# Binder design notes: antibody Fv against a Corallococcus DUF5666 domain-containing protein

Target, DUF5666 domain-containing protein from Corallococcus: MVDAIYTGMVYSVSSKEVVISDKGTHLPLEIGAGTRVLRDGKAISVTQLKEGEKVRAVVNLVGKSHTREIAVLTGAKARRAAGLR

Starting binder, heavy chain (HC) and light chain (LC) variable domains: VH: DVQLQESGPSLVKPSQTLSLTCSVTGDSVSSQQWSWIRKFPGNRLEYMGYVDYDGDTDYNPSLKSRISITRDTSKNQYYLDLNSVTTEDTATYYCANLIIGYWGQGTLVTVSA VL: DIVLTQSPATLSVTPGNSVSLSCRASQSVGRFLHWYQQKSHESPRLLIKYASKLRSGIPSRFSGSGSGTDFTLSINSVETEDFGMYFCQQSSSQVHTFGGGTKLEIK

This is the structural model for those sequences.
């Protein structure tokens, strides 16, 4: 079981890298072909992320780490909607 | 288009608490991280701290026992309280979102007897 | 705290010429170095984020470069509206710090 979960604010966005920030700590996340980016449960391109959006990132740590998913969390309602089905 | 506006007294006496309000429009205080920064005479800028979307705070250790940053999500405002001020706290105070780079216009607070 | 040292303190330039402003960090900040402009009686304006990423709406004559400890803000063909103060800021550490600034003034 080798996924790590990070929560933070989108600090910088490019097609290859998303930097998230939490409490002054920055975490560069490599964006690859397998990386899903989600808003409201729907796939979006990484370039549709906005600086300042709160996100949850799932990072696989086996071998070279890679980002599986970045999901936008907007307000308590958006964060809880993923769990409510 | 996020806008930030500082408000509060322009004159505070030594030993009192400096209290400022930042009013935020165009975004929710509960969805972002919001900071206070001050600029001293002579243009030196100092980061003071932030409150985040969970209500957690982080403070510059240089201010640790004197600073409190709070928010009122129903008013879409966040606040600075700086206790036990001295004349060395005279500065222009800014509210800001340092992630997206938006700053208020700043408010000069003079600490004088 | 990470100290940011900006040089020169003042830079006099004739409009149309190009300039470079330096920011040096006391320890590595990676690429977490940002550039602001502040004109008299205005709030700081973010120009460059993450060392080299030009903020939307900022003229392309501004550019940033560097990583680690040595950073440069370049202004190609300075215009009269560019005069004012320029600050660097680091966000690599929990305590963000700012440089002392460079004043860009007309020669």
């Amino acid at each position: 079981m080798v996924d790590a979960i990070y929560t933070g604010m989108v600090y910088s966005v490019s097609s290859k890298e998303v930097v998230i920030s939490d409490k002054g700590t920055h975490l560069p996340l490599e964006i690859g072909a397998g990386t899903r980016v989600l808003r409201d449960g729907k796939a979006i391109s990484v370039t549709q992320l906005k600086e300042g959006e709160k996100v949850r990132a799932v990072v696989n740590l086996v071998g070279k780490s890679h980002t599986r998913e970045i999901a936008v969390l907007t307000g308590a309602k958006a964060r809880r909607a993923a769990g409510l089905r | 288009d996020v806008q930030l506006q500082e408000s509060g007294p322009s004159l505070v006496k030594p030993s009192q608490t400096l209290s400022l309000t930042c009013s935020v429009t165009g975004d929710s205080v509960s969805s972002q991280q919001w900071s206070w920064i001050r600029k001293f005479p002579g243009n030196r800028l100092e980061y003071m701290g932030y409150v985040d979307y969970d209500g957690d705070t982080d403070y510059n250790p240089s201010l640790k026992s004197r600073i409190s940053i709070t928010r009122d999500t129903s008013k879409n405002q966040y606040y600075l309280d700086l206790n036990s001020v001295t004349t060395e706290d005279t500065a222009t105070y800014y509210c800001a979102n340092l992630i997206i780079g938006y700053w208020g216009q700043g408010t000069l607070v003079t600490v004088s007897a | 705290d990470i100290v940011l040292t900006q040089s020169p303190a003042t830079l006099s330039v004739t409009p149309g010429n190009s300039v470079s402003l330096s920011c040096r960090a006391s320890q590595s900040v990676g690429r977490f170095l940002h550039w602001y402009q502040q004109k008299s009686h205005e709030s700081p304006r973010l120009l460059i984020k993450y060392a080299s990423k030009l903020r939307s709406g900022i003229p392309s004559r501004f550019s940033g470069s560097g990583s680690g400890t040595d950073f440069t803000l370049s202004i190609n063909s300075v215009e009269t509206e560019d005069f004012g103060m320029y600050f660097c800021q680091q966000s690599s550490s929990q305590v963000h710090t700012f440089g002392g600034g460079t004043k860009l003034e007309i020669k």

Residues are numbered sequentially along each chain shown, so these are not standard antibody numbers. Structures are modelled, and every verdict on binding comes from a computed score of the modelled interface; nothing here is measured.

The site is mostly strand, with a greasy and aromatic centre around target Met9, Tyr11 and Val19. Charges surround it: Lys23, Lys54 and Arg79 are positive, while Glu17, Asp22 and Glu51 are negative. In the starting model, HC Asp52 and Asp56 pair with target Lys23, HC Asp54 pairs with target Lys54, and HC Ile99 sits against target Met9 and Tyr11. On the light chain, Phe32, His34, Lys49 and Ser91 gather around target Tyr11.

Each design below is compared with the parent sequence, meaning the best binder so far.

## 1. LC Lys53 to Ile

LC Lys53 to Ile is predicted to leave the binder binding the target less tightly. Lys53 is in CDR-L2, where its side chain hydrogen-bonds to the backbone of target Val13. The model does not place Ile53 with confidence. A likely reason is that Ile is purely hydrophobic and cannot make that hydrogen bond. The parent sequence stays as it is.

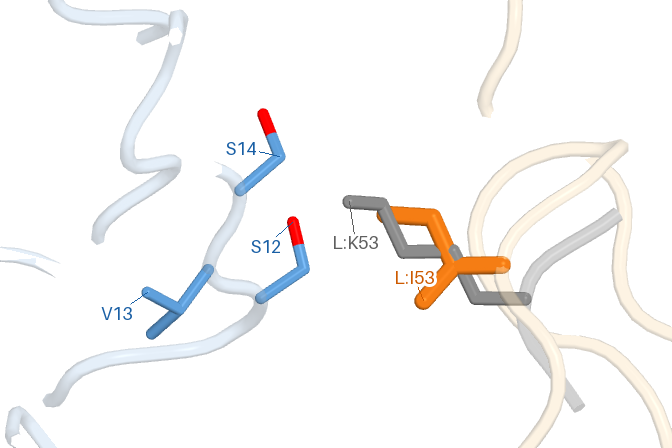
Close-up of LC Lys53 to Ile, with the old side chain in gray, the new one in orange and target Ser12, Val13 and Ser14 in blue. Each close-up shows one of several predicted models, with close polar atoms joined by dashes; only those that persist from model to model count as bonds in the text.

## 2. LC Phe32 to Asn with LC Lys49 to Phe

Two changes are made to the binder: LC Phe32 to Asn and LC Lys49 to Phe. The predicted outcome for binding is a decline. Phe32, in CDR-L1, lies against target Tyr11, Val19 and His26. Lys49, a framework residue, contacts target Tyr11 and forms a salt bridge with target Glu51. Neither new side chain has a trustworthy position. The pair plausibly costs an aromatic surface at 32 and a positive charge at 49, but the two effects cannot be separated. The parent sequence is unchanged.

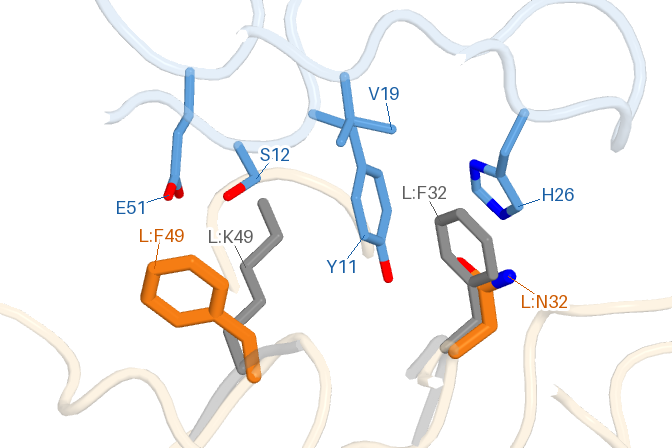
Close-up of LC Lys49 to Phe and LC Phe32 to Asn, laid onto the earlier design's pose, with target Tyr11, Ser12, Val19, His26 and Glu51.

## 3. LC Lys49 to Glu with LC Ser91 to Val

The variant with LC Lys49 to Glu and LC Ser91 to Val is predicted to bind less strongly. In the parent sequence, Lys49 pairs with target Glu51, and Ser91, in CDR-L3, hydrogen-bonds to target Tyr11 and His26. The replacements cannot be placed reliably. Glu49 would bring a negative charge towards target Glu51, and Val91 has no polar side chain to offer, so either substitution could contribute. Neither is kept.

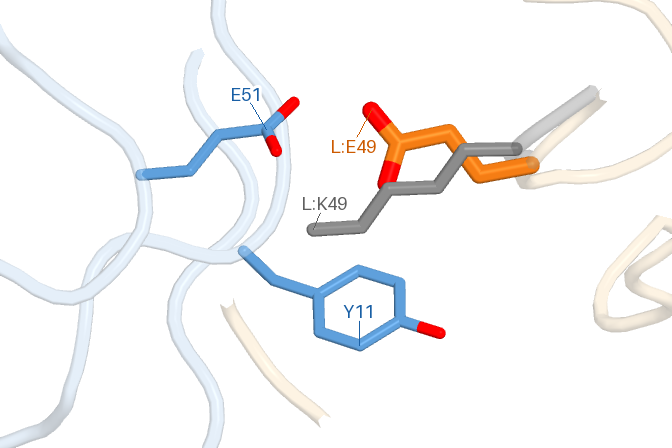
Close-up of LC Lys49 to Glu, laid onto the earlier design's pose, with target Tyr11 and Glu51.

## 4. HC Ser31 to Arg with HC Gln32 to Ser

HC Ser31 to Arg together with HC Gln32 to Ser is predicted to leave the binder binding the target about as tightly. Both residues are in CDR-H1. Ser31 only grazes target Met9 and Gly52, and Arg31 finds no lasting partner. Gln32 touches the same two residues and hydrogen-bonds to the backbone of Gly52; Ser32 keeps only the contact with Gly52. Neighbouring HC Gln33 now leans on target Met9, which may offset the loss. The parent sequence carries on without these substitutions.

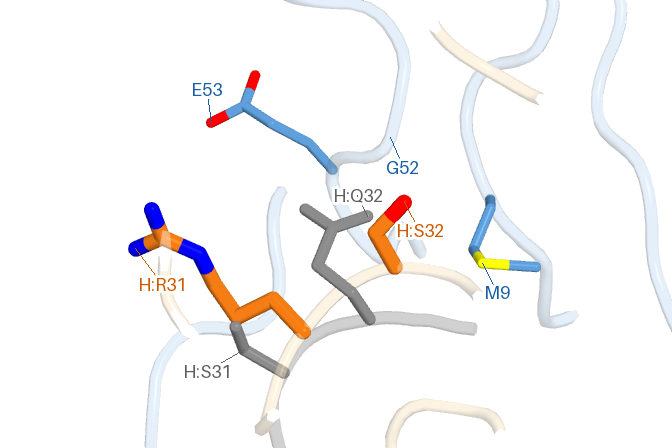
Close-up of HC Gln32 to Ser and HC Ser31 to Arg, with target Met9, Gly52 and Glu53.

## 5. HC Ile99 to Phe

A change is made to the binder: HC Ile99 to Phe. The predicted outcome for binding is a decline. Ile99 is in CDR-H3 and rests against target Met9 and Tyr11. The model gives Phe99 no dependable position. Phe is also hydrophobic, so greasiness alone does not seem to be enough; its larger, flat ring may fit less well here. Ile99 remains in the parent sequence.

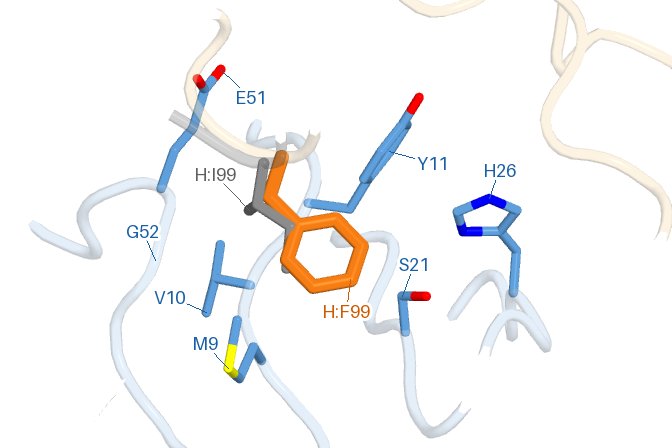
Close-up of HC Ile99 to Phe, with target Met9, Val10, Tyr11, Ser21, His26, Glu51 and Gly52.

## 6. LC Phe32 to Tyr with LC Gln94 to Lys

The variant with LC Phe32 to Tyr and LC Gln94 to Lys is predicted to bind more strongly. Tyr32 keeps the aromatic contacts of Phe32 with target Tyr11, Val19 and His26. In CDR-L3, Gln94 makes only a glancing contact with target Lys23, whereas Lys94 settles against target Gly24. The side-chain hydrogen bond from LC Ser91 to target His26 disappears. The new contact at 94 may help, but the design does not show which substitution matters. Both enter the parent sequence.

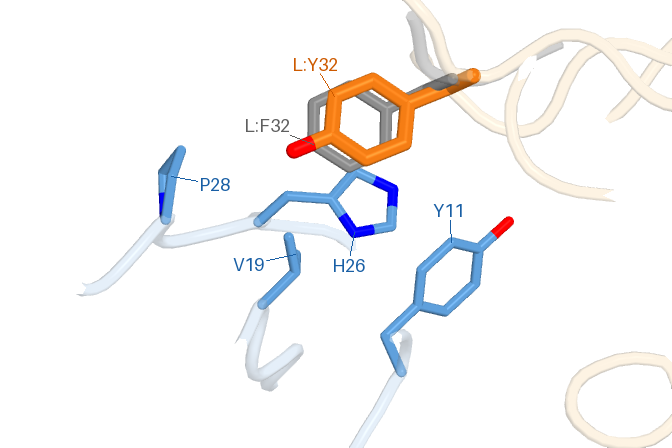
Close-up of LC Phe32 to Tyr, with target Tyr11, Val19, His26 and Pro28.

## 7. LC Arg55 to Asp

LC Arg55 to Asp is predicted to leave the binder binding the target much less tightly. Arg55, in CDR-L2, forms a salt bridge with target Glu51. Asp55 is not placed with any certainty. The likely cause is charge: an attraction is removed and a negative residue is put near a negative one. Arg55 stays in the parent sequence.

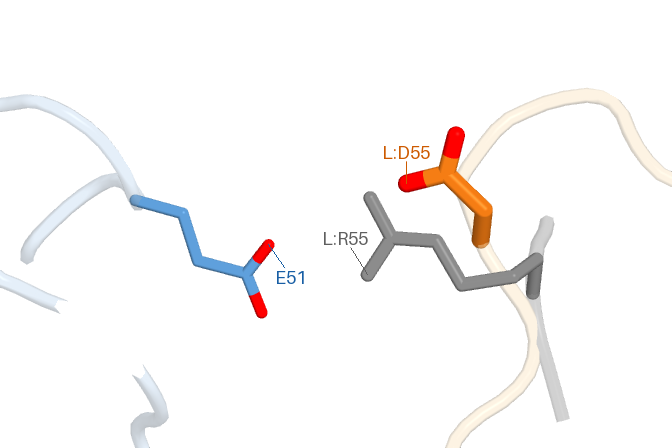
Close-up of LC Arg55 to Asp, with target Glu51.

## 8. HC Ser31 to Asn

A change is made to the binder: HC Ser31 to Asn. The predicted outcome for binding is essentially no change. Ser31 has only a slight contact with target Gly52, while Asn31 hydrogen-bonds to target Lys54 and lies against it. The backbone of HC Ser30 also hydrogen-bonds to Lys54, and HC Tyr50 gains contacts with target Lys23. These additions look favourable, and the contacts do not explain why they bring no predicted gain. Ser31 is retained.

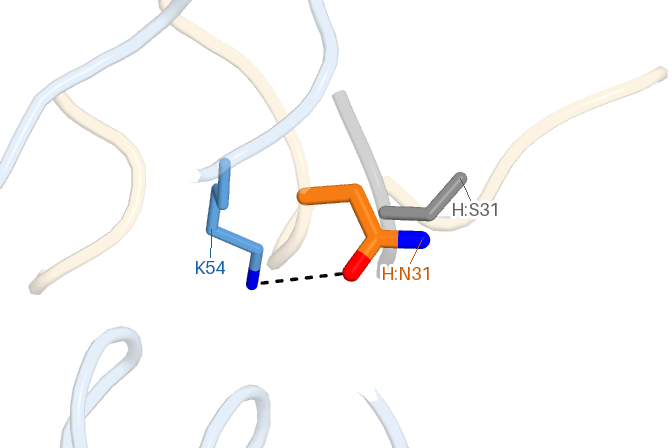
Close-up of HC Ser31 to Asn, with target Lys54.

## 9. HC Ile99 to Ala with LC Lys53 to Met

The variant with HC Ile99 to Ala and LC Lys53 to Met is predicted to bind much less strongly. Ile99 covers target Met9 and Tyr11, and Lys53 lightly touches target Ser12, Val13 and Ser14. Neither replacement is positioned convincingly. Ala is much smaller than Ile and would cover less of the greasy centre, which may account for part of the drop; the share due to Met53 is unknown. The parent sequence keeps both original residues.

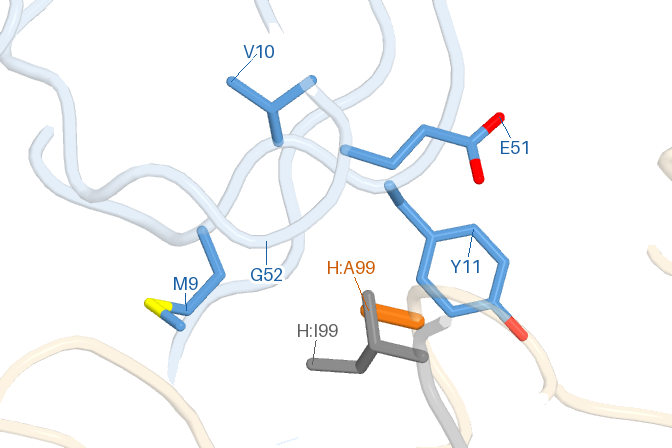
Close-up of HC Ile99 to Ala, with target Met9, Val10, Tyr11, Glu51 and Gly52.

## 10. LC Tyr32 to Asn

LC Tyr32 to Asn is predicted to leave the binder binding the target much less tightly. Tyr32 lies against target Tyr11, Val19 and His26, and the model cannot settle Asn32 in its place. Asn is polar but has no aromatic ring, so the ring is probably what this position needs. Here the substitution stands alone, so the predicted drop belongs to it. Tyr32 stays.

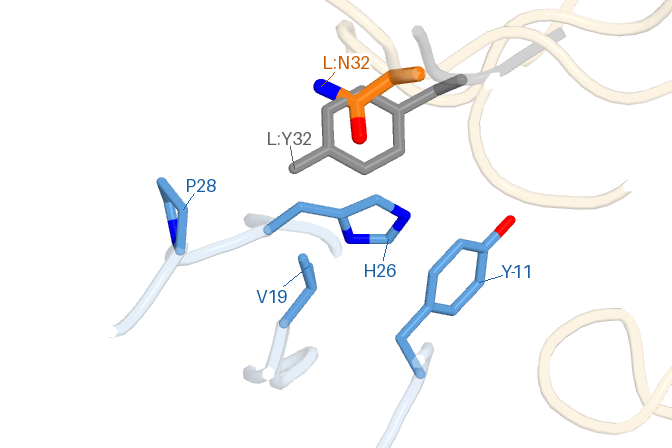
Close-up of LC Tyr32 to Asn, with target Tyr11, Val19, His26 and Pro28.

## 11. LC Lys53 to Leu with LC Arg55 to Lys

Two changes are made to the binder: LC Lys53 to Leu and LC Arg55 to Lys. The predicted outcome for binding is a decline. Lys55 preserves the salt bridge with target Glu51, as its positive charge allows. Leu53 still brushes target Ser12 and Val13 but no longer reaches Ser14. Replacing a charged side chain with a greasy one at 53 may be the cost, though the pairing leaves this open. The parent sequence is unchanged.

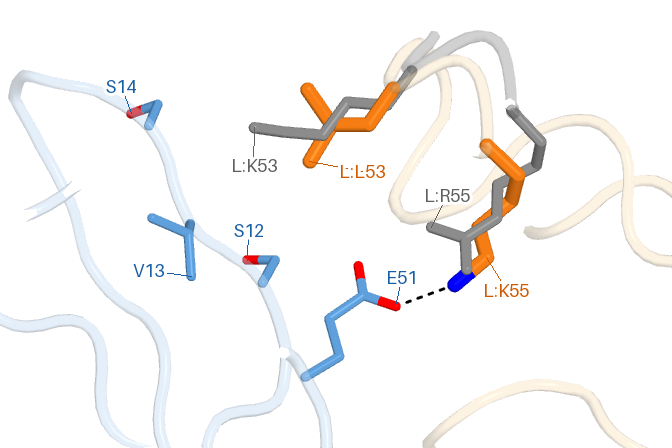
Close-up of LC Lys53 to Leu and LC Arg55 to Lys, with target Ser12, Val13, Ser14 and Glu51.

## 12. LC Arg31 to Gly

The LC Arg31 to Gly variant is predicted to bind less strongly. Arg31, in CDR-L1, forms a salt bridge with target Glu17. Gly31 has no side chain and holds no stable contact, and LC Tyr50 also loses its contact with target Ser12. The missing positive charge is the simplest explanation. Arg31 is kept.

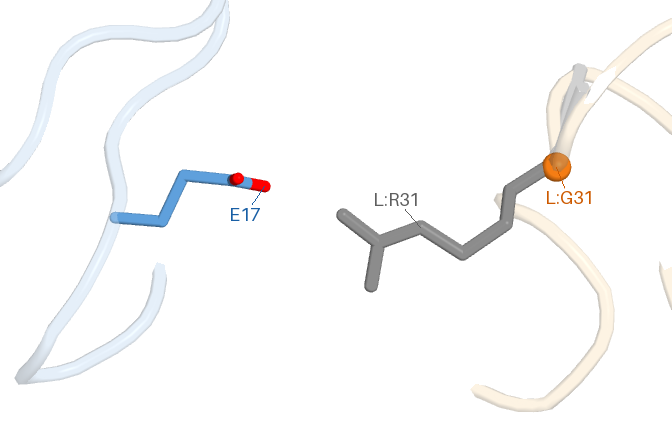
Close-up of LC Arg31 to Gly, with target Glu17.

## 13. HC Gln33 to Glu

HC Gln33 to Glu is predicted to leave the binder binding the target more tightly. Gln33, in CDR-H1, just touches target Met9; Glu33 just touches target Gly24 instead. Elsewhere, LC Ser91 regains its side-chain hydrogen bond to target His26. Such small direct contacts do not fully explain the gain, although a negative charge may suit a region that contains target Lys23. Glu33 joins Tyr32 and Lys94 in the parent sequence.

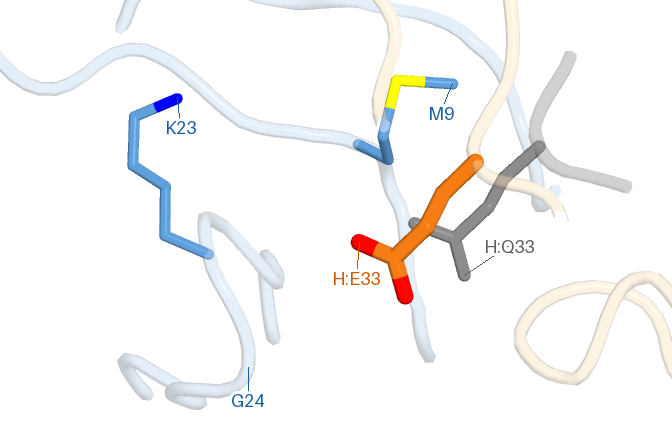
Close-up of HC Gln33 to Glu, with target Met9, Lys23 and Gly24.

## 14. HC Leu98 to Ile with LC Ser91 to Phe

Two changes are made to the binder: HC Leu98 to Ile and LC Ser91 to Phe. The predicted outcome for binding is a steep decline. Leu98, in CDR-H3, barely meets target Tyr11, while Ser91 hydrogen-bonds to target Tyr11 and His26. The model is unsure of both new residues. Phe91 is bulky and cannot replace the side-chain hydrogen bonds, which makes it a plausible culprit, but Ile98 is not cleared. Neither substitution is carried forward.

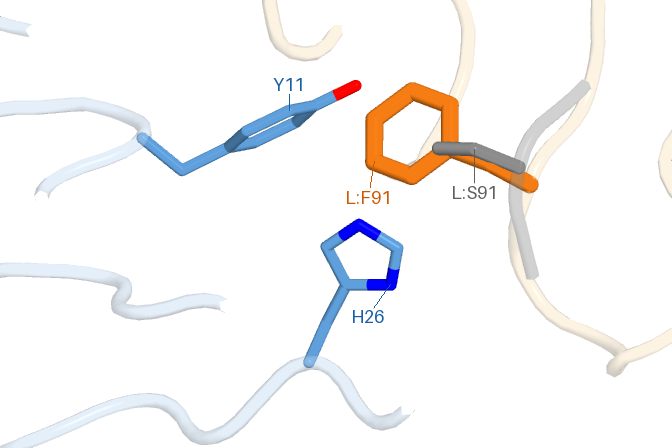
Close-up of LC Ser91 to Phe, with target Tyr11 and His26.

## 15. HC Ile99 to Met with LC Lys49 to Tyr

The variant with HC Ile99 to Met and LC Lys49 to Tyr is predicted to bind much less strongly. Ile99 covers target Met9 and Tyr11; Lys49 contacts Tyr11 and pairs with target Glu51. No reliable placement emerges for Met99 or Tyr49. Tyr49 lacks the positive charge that pairs with Glu51, while Met99 is still hydrophobic but shaped differently from Ile. Their contributions cannot be divided. The parent sequence stands.

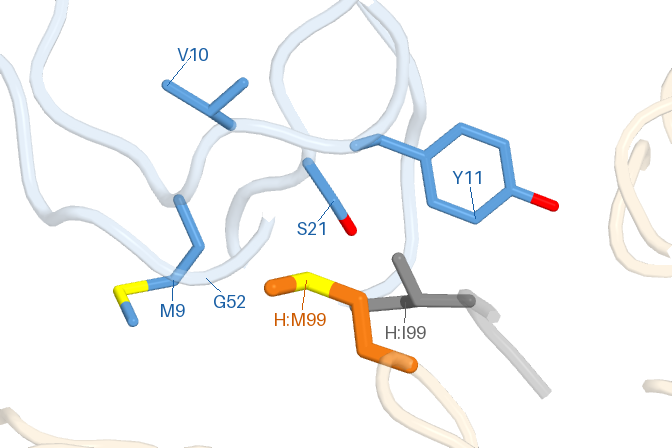
Close-up of HC Ile99 to Met, with target Met9, Val10, Tyr11, Ser21 and Gly52.

## 16. HC Ile99 to Glu with LC Tyr32 to Trp

HC Ile99 to Glu together with LC Tyr32 to Trp is predicted to leave the binder binding the target much less tightly. Ile99 rests on target Met9 and Tyr11, and Tyr32 on target Val19 and His26. Both replacements lack a believable position. Glu99 would put a charge against a greasy surface, a likely source of trouble; Trp32 is aromatic but larger, and its effect remains unresolved. Both original residues stay.

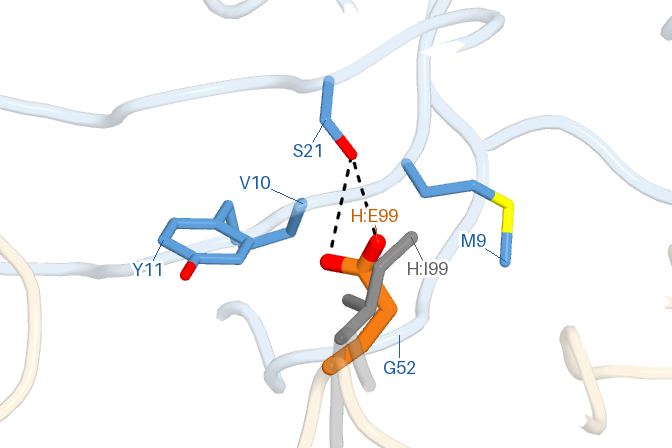
Close-up of HC Ile99 to Glu, with target Met9, Val10, Tyr11, Ser21 and Gly52.

## 17. HC Ser31 to Glu with LC Ser91 to Asp

Two changes are made to the binder: HC Ser31 to Glu and LC Ser91 to Asp. The predicted outcome for binding is an improvement. Ser31 only skims target Met9, whereas Glu31 forms a salt bridge with target Arg79. Asp91 keeps a hydrogen bond to target Tyr11 and also lies against it, and its backbone still hydrogen-bonds to target His26. The opposite charges at HC 31 offer a natural reason, but the credit cannot be assigned to one substitution. Both are adopted.

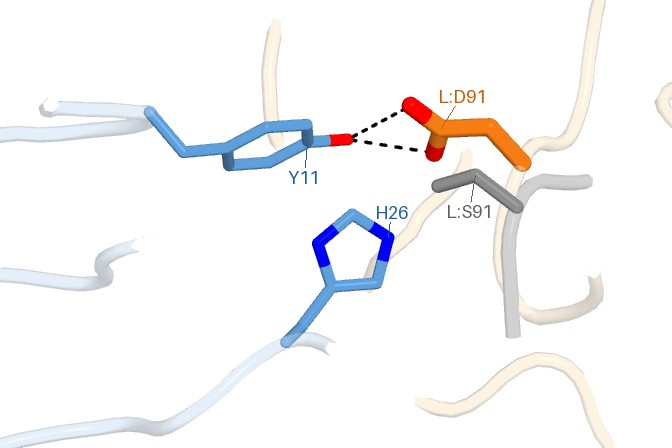
Close-up of LC Ser91 to Asp, with target Tyr11 and His26.

## The final sequence

The last design is the overall best, and its predicted binding is far stronger than that of the starting binder. It carries HC Ser31 to Glu, HC Gln33 to Glu, LC Phe32 to Tyr, LC Ser91 to Asp and LC Gln94 to Lys.

Final binder, heavy and light chains: VH: DVQLQESGPSLVKPSQTLSLTCSVTGDSVSEQEWSWIRKFPGNRLEYMGYVDYDGDTDYNPSLKSRISITRDTSKNQYYLDLNSVTTEDTATYYCANLIIGYWGQGTLVTVSA VL: DIVLTQSPATLSVTPGNSVSLSCRASQSVGRYLHWYQQKSHESPRLLIKYASKLRSGIPSRFSGSGSGTDFTLSINSVETEDFGMYFCQQDSSKVHTFGGGTKLEIK

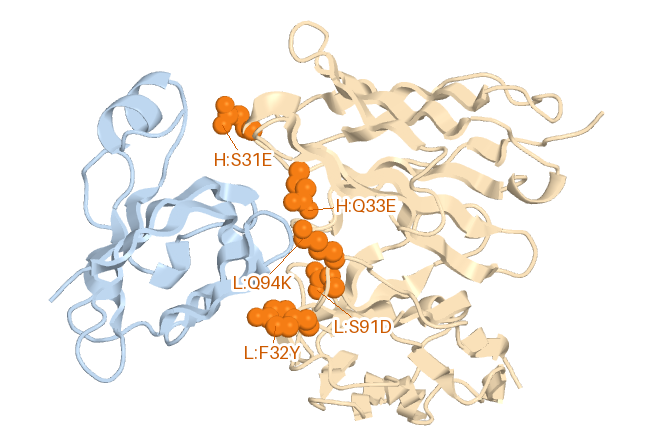
The whole final complex, with the target in pale blue, the binder in pale orange and the side chains that differ from the starting binder as orange spheres.

## What this target wants from a binder

The predictions favor a binder that covers the centre and matches the charges around it. At the centre, HC 99 favors Ile: Phe does worse alone, and Ala, Met and Glu all appear in pairs with much weaker predicted binding. LC 32 favors an aromatic residue. Tyr and Phe both make the contacts, Asn fails on its own, and Trp is untested alone.

Around target Glu17 and Glu51, the predictions favor keeping the light chain positive. Arg31 matters by itself, and Arg55 should not become Asp. Lys at 55 keeps the salt bridge, but its design also changes 53. Lys49 looks valuable, since Phe, Glu and Tyr all accompany predicted declines, though never alone. At LC 53, Lys is preferred to Ile, and Leu and Met fare no better in pairs.

LC 91 appears to want a small polar or acidic side chain near target Tyr11 and His26; Val and Phe both coincide with predicted losses. LC Lys94 is promising but was introduced only together with Tyr32.

On the heavy chain, acidic residues suit the positive patches. Asp52, Asp54 and Asp56 all pair with target Lys23 in the final model, though none was varied. Glu33 brings a predicted gain alone, for reasons the contacts only partly show, and Glu31 reaches target Arg79 in a pair that is predicted to improve binding, while Asn alone and Arg in a pair bring no predicted gain at 31. The main things to avoid are negative charge facing target Glu51, loss of the ring at LC 32, and any casual replacement of HC Ile99.